The starting design is a 78-residue minibinder that lays two helices and their connecting loop against a bacterial sulfur relay protein of the TusE/DsrC/DsvC family.

Target sequence: MPIATIAGVEIEVDEEGFILEPDKWTPEIGEELAKEVGSSPMDEERWKVVHALRSYYQEYGMVPPLRQITKVTGVDMKRLYELFPYGPGKGPAKIGGLTKPAGCV

Starting design: QRLLSPLEVRRQRRGLQHLREMLADPRTGDDVEDPAPEGESEAEKAARRRRTKAMLRREIREAARNLIARLAYNAAAQ

Helix 1 follows the target from Y56 to Q68, hydrogen bonding to the backbone of Q58, E59 and G61. The binder's acidic loop meets target R67 and K71, while helix 2 rests against target P65 and A102. All structures and outcomes here are computed predictions, with no affinity measurements behind them. Each variant swaps binder residues in the working design, the best so far, and is compared with it.

## E59G

Variant E59G is predicted to enhance affinity greatly. The helix 2 glutamate lay against target P65, which glycine only grazes. The binder shifts, bringing its I60 onto P65 and its D31 into a salt bridge with target K71, while its H18 leaves target Y56. Removing a long side chain may let the helix settle better. E59G is carried forward.

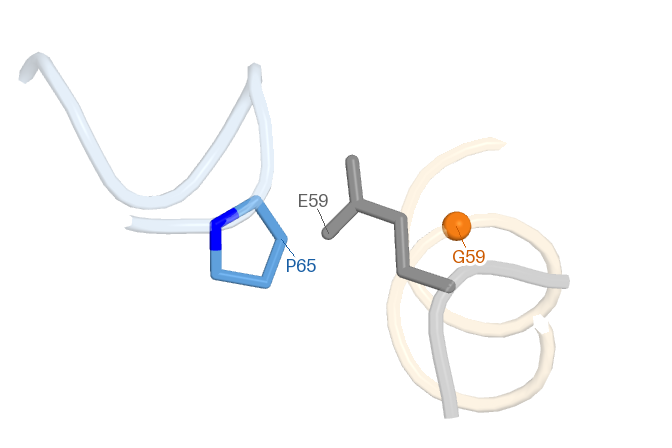
E59G beside target P65, with the old side chain in gray, the new in orange and target residues in blue. Each close-up shows one of several predicted models, with close polar atoms joined by dashes; the text counts only contacts that most of the models share.

## P6R/G15R/E62R

P6R/G15R/E62R sharply weakens predicted affinity. In helix 1, P6 had no stable contact and G15 skimmed target Y60 and M62; in helix 2, E62 skimmed target A102 and G103. The variant cannot be placed reliably. Crowding at position 15 is plausible, but no swap is tested alone.

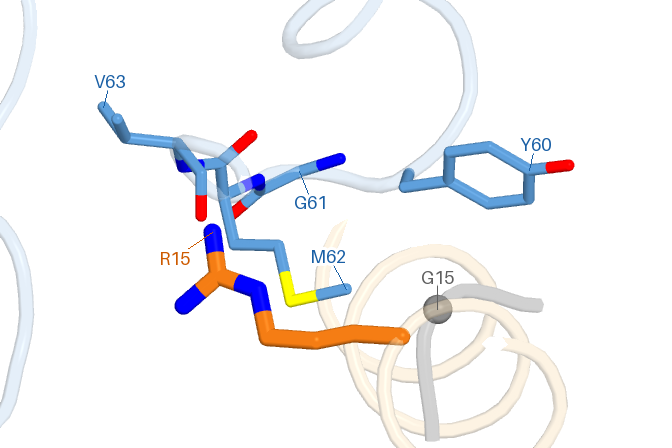
G15R laid onto the earlier pose, with target Y60, G61, M62 and V63.

## R14Y

For the R14Y variant, modelled binding deteriorates severely. The helix 1 arginine hydrogen bonded to the backbone of target E59 and leaned on Y60, whereas tyrosine yields no dependable pose. A rigid ring probably cannot reproduce arginine's flexible reach to the backbone.

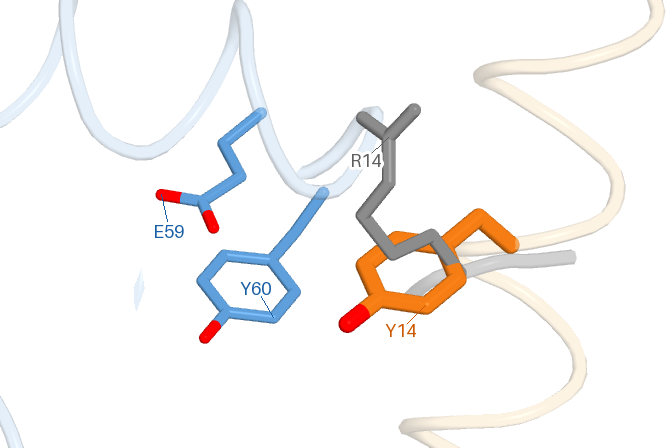
R14Y with target E59 and Y60.

## A72R

Variant A72R is predicted to roughly preserve affinity. Neither side chain at this helix 2 position makes lasting contact with the target, which likely explains the indifference. The swap is not kept.

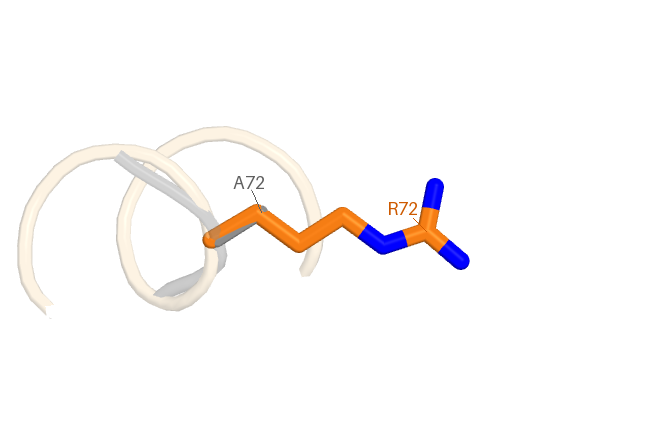
A72R, with no target residue near enough to draw.

## L56R

L56R greatly lowers computed affinity. The helix 2 leucine sat against target R67, and with arginine no convincing complex emerges. Placing one positive charge beside another probably turns a packing contact into repulsion.

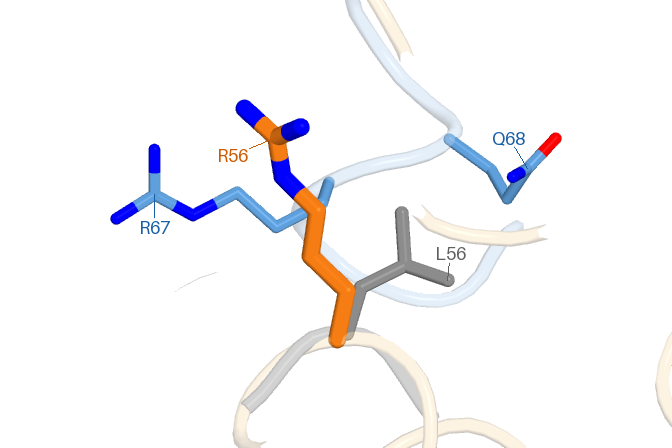
L56R laid onto the earlier pose, with target R67 and Q68.

## R11S/M55Q/L56H

For R11S/M55Q/L56H, binding is expected to improve. In helix 1, serine keeps arginine's hydrogen bond to the backbone of target Q58 and nestles against Y60 instead of Q58 and E59. In helix 2, Q55 hydrogen bonds to target R67, which methionine hardly reached, and H56 extends leucine's R67 contact to target Q68. Binder V32 also meets R67, and binder E33 reaches target D76 and M77. Neutral polar groups seem to suit the surroundings of R67, although the credit cannot be divided. All three swaps are kept.

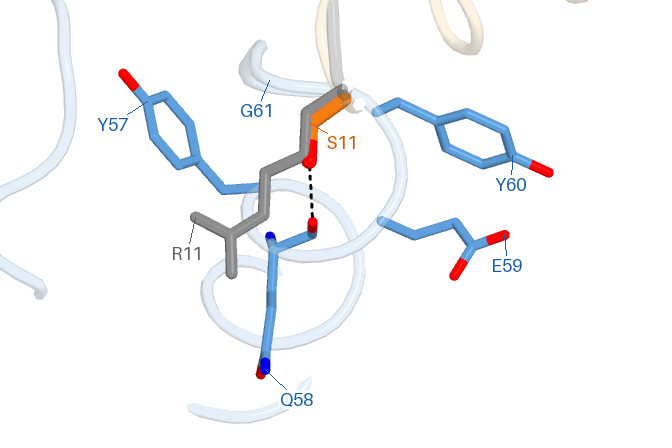
R11S with target Y57 through G61.

## H18Y

Variant H18Y is predicted to lower affinity steeply. The helix 1 histidine rested on target Y60, and tyrosine leaves the binder without a reliable placement. The larger ring may fit poorly there.

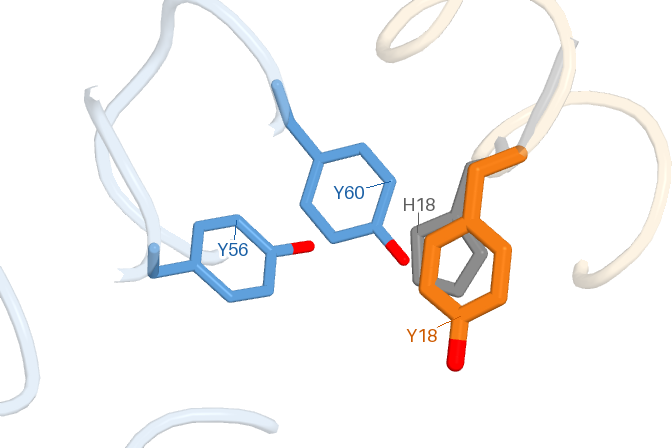
H18Y laid onto the earlier pose, with target Y56 and Y60.

## R2Q

R2Q markedly weakens modelled affinity. Near the binder's N-terminus, arginine brushed target L20 and P22, while glutamine holds no stable contact. Binder E33 also loses its hydrogen bond to the backbone of target M77. These small changes do not readily explain so large a drop.

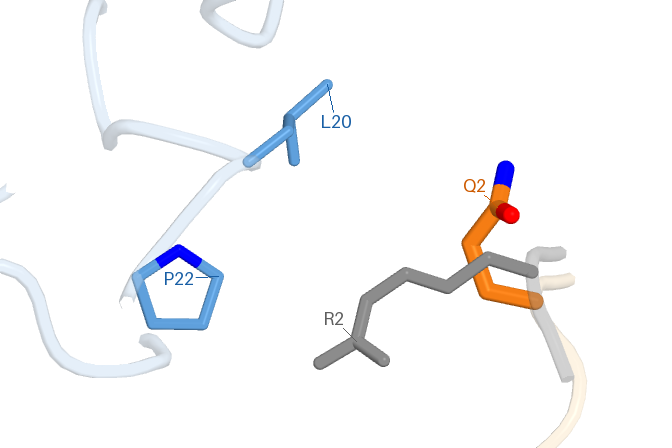
R2Q with target L20 and P22.

## L67F

For L67F, predicted binding deteriorates sharply. The helix 2 leucine lay against target M62; phenylalanine also meets G61, and the pose moves. Despite new contacts, including one between binder H18 and target Y56, binder Q12 and R14 lose their hydrogen bonds to the target backbone. The extra bulk may push helix 1 out of register.

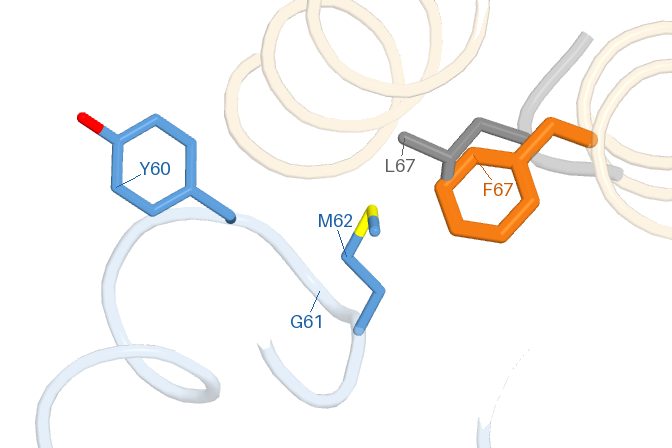
L67F with target Y60, G61 and M62.

## E8R/G15K/E33F

Variant E8R/G15K/E33F is computed to bind far more weakly. In helix 1, E8 grazed target P22 and G15 grazed target Y60 and M62, while loop residue E33 bonded to the backbone of target M77. No trustworthy pose remains. A long side chain at position 15 is again a suspect, though an unproven one.

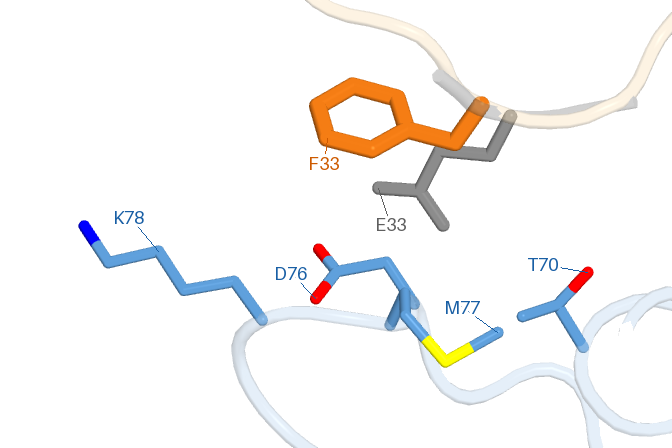
E33F laid onto the earlier pose, with target T70, D76, M77 and K78.

## T52D/Q55E/L67I

T52D/Q55E/L67I greatly reduces predicted affinity. Along helix 2, position 52 loses its faint contact with target R67, E55 replaces a hydrogen bond to R67 with a salt bridge, and isoleucine largely withdraws from target M62. Binder D34 also pairs with R67, while binder E33 releases target D76 and M77. The added charge pairing apparently fails to offset the losses, but the cause is not isolated.

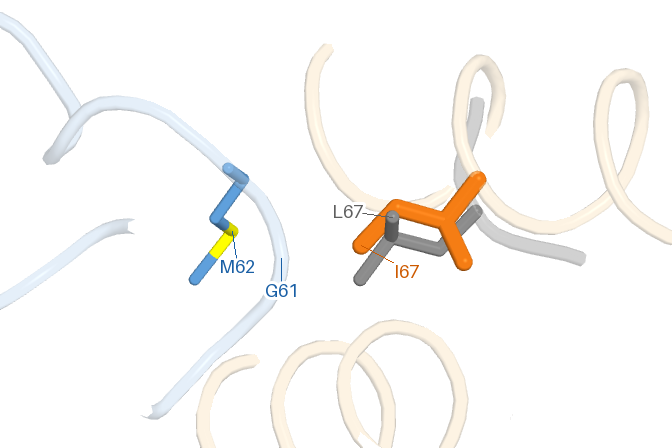
L67I with target G61 and M62.

## E33N

For E33N, modelled binding persists about unchanged. The loop glutamate bonded to the backbone of target M77 but sat near the like charge of D76. Asparagine gives up both, and binder D34 gains a salt bridge to target R67, so gains and losses may cancel. The working design retains E33.

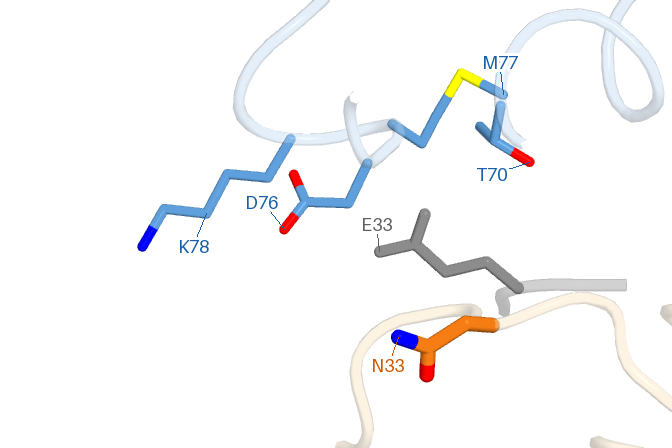
E33N with target T70, D76, M77 and K78.

## S11R/E33P/H56L

Variant S11R/E33P/H56L is predicted to lower affinity severely. The restored R11 keeps the backbone bond to target Q58 but loses Y60, and the restored L56 keeps target R67 but loses Q68. Proline trades the loop's contacts with target D76 and M77 for a glancing one with T70. Any of these losses could contribute.

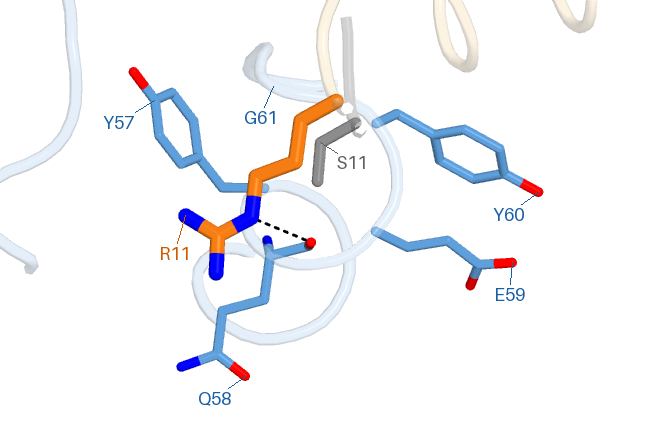
S11R with target Y57 through G61.

## H18N

H18N sharply weakens computed affinity. Histidine's contact with target Y60 gives way to an uncertain pose. Asparagine is polar but has no ring, suggesting that polarity alone is insufficient at this helix 1 site.

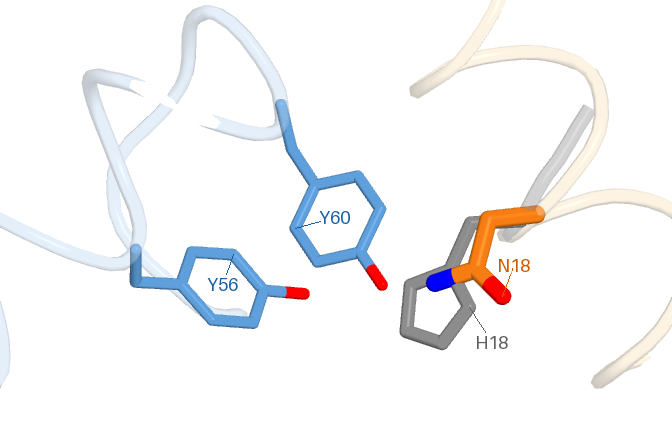
H18N laid onto the earlier pose, with target Y56 and Y60.

## E8D

For E8D, binding is expected to deteriorate greatly. Shortening this helix 1 side chain removes a slight contact with target P22. Binder S11 and Q12 lose their bonds to the target backbone, while binder R70 gains bonds to target Y57 and G61. Disturbance of helix 1 may be the cost, though the local contact does not explain it.

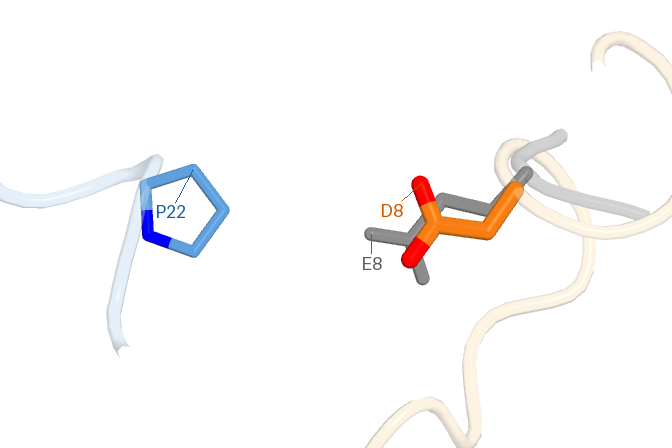
E8D with target P22.

## H18F

Variant H18F is predicted to bind far more weakly. Where histidine lay against target Y60, phenylalanine gives no credible arrangement. Together with tyrosine and asparagine, this suggests that the site needs a ring that is both compact and polar.

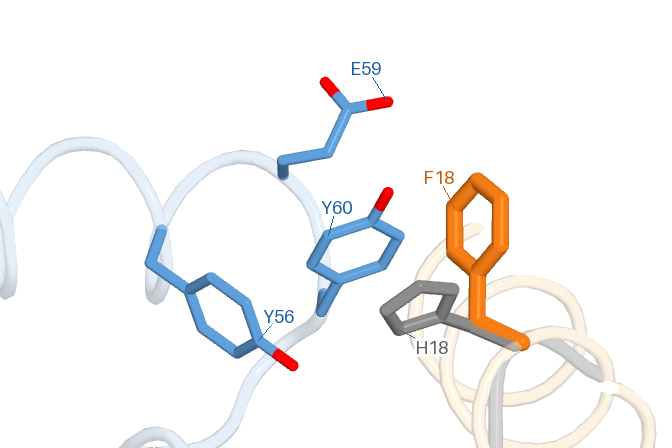
H18F laid onto the earlier pose, with target Y56, E59 and Y60.

## E33P

E33P alone greatly weakens modelled affinity. Glutamate touched target D76 and M77, and with proline the binder has no dependable position. Since asparagine shed those contacts harmlessly, proline's constraint on the loop backbone is the likelier problem. It might also account for the result of S11R/E33P/H56L.

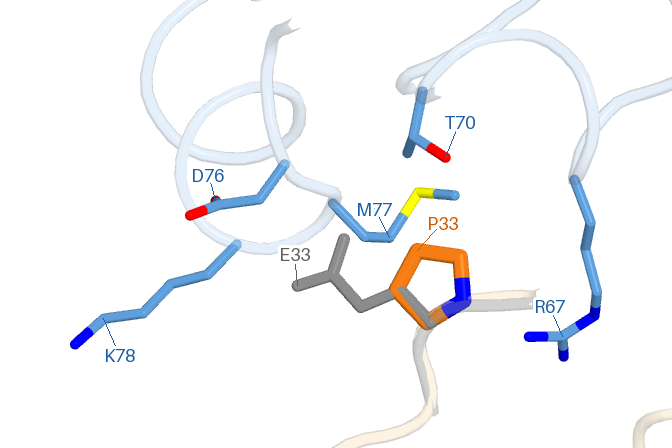
E33P laid onto the earlier pose, with target R67, T70, D76, M77 and K78.

## G59D

For G59D, predicted binding improves. Glycine had no lasting contact, whereas aspartate forms a salt bridge from helix 2 to target R67. In the binder's loop, D34 also pairs with R67, D31 and P35 settle against target K71 and M77 respectively, and E33 leaves target D76 and M77. Being shorter than the original glutamate, aspartate may supply charge without crowding. The swap is kept.

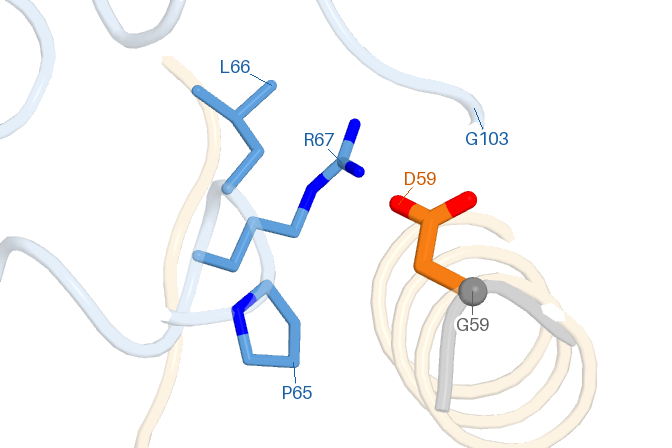
G59D with target P65, L66, R67 and G103.

## M22L/Q55W/E62Y

Variant M22L/Q55W/E62Y is predicted to leave affinity much as it is. In helix 1, position 22 still only brushes target Q68. In helix 2, tryptophan lies against target R67 as glutamine did, tyrosine extends the contact with target A102 to G103, and H56 gains a hydrogen bond to target Q68. The added aromatic surface seems to bring no net benefit, and the swaps are not kept.

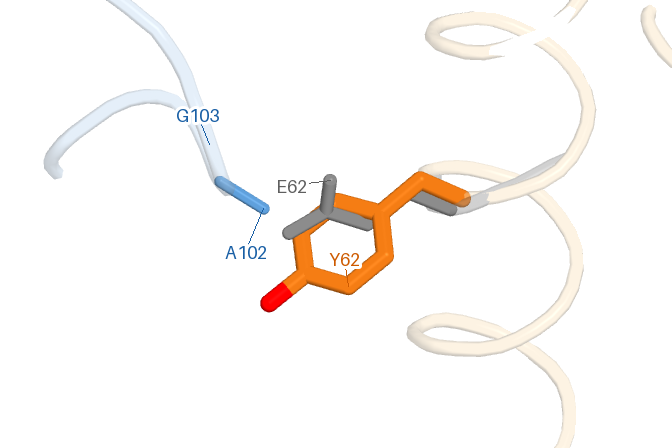
E62Y with target A102 and G103.

## The resulting design

The best design overall carries R11S/M55Q/L56H/E59D relative to the start. It is predicted to bind far better than the starting design, and its interface is modelled with confidence.

Final sequence: QRLLSPLEVRSQRRGLQHLREMLADPRTGDDVEDPAPEGESEAEKAARRRRTKAQHRRDIREAARNLIARLAYNAAAQ

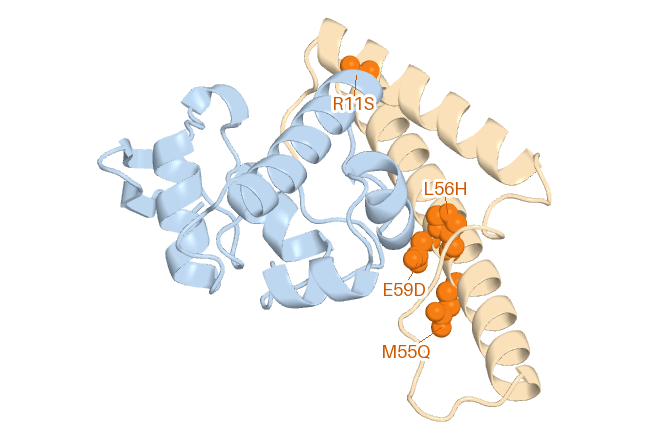
The final complex, with the target in pale blue, the binder in pale orange and side chains that differ from the start as orange spheres.

The predictions favor a binder that engages two neighboring regions. Along target Q58 to P65, they favor hydrogen bond donors to the backbone, supplied by binder S11, Q12 and R14, and a histidine at position 18 against target Y60. Aliphatic side chains at binder L19, I60 and L67 cover target M62 and P65. Around target R67 and K71, they favor short acids at binder D31, D34 and D59, accompanied by polar Q55 and H56, although position 55 also accepts tryptophan in combination with other swaps.

They disfavor arginine at binder position 56, proline at 33, a bulky ring at 14 or 67, and every tested replacement of H18. Long side chains at position 15 are suspect, and even the peripheral R2Q and E8D are costly. Above all, new contacts do not appear to compensate for losing helix 1's hydrogen bonds to the target backbone.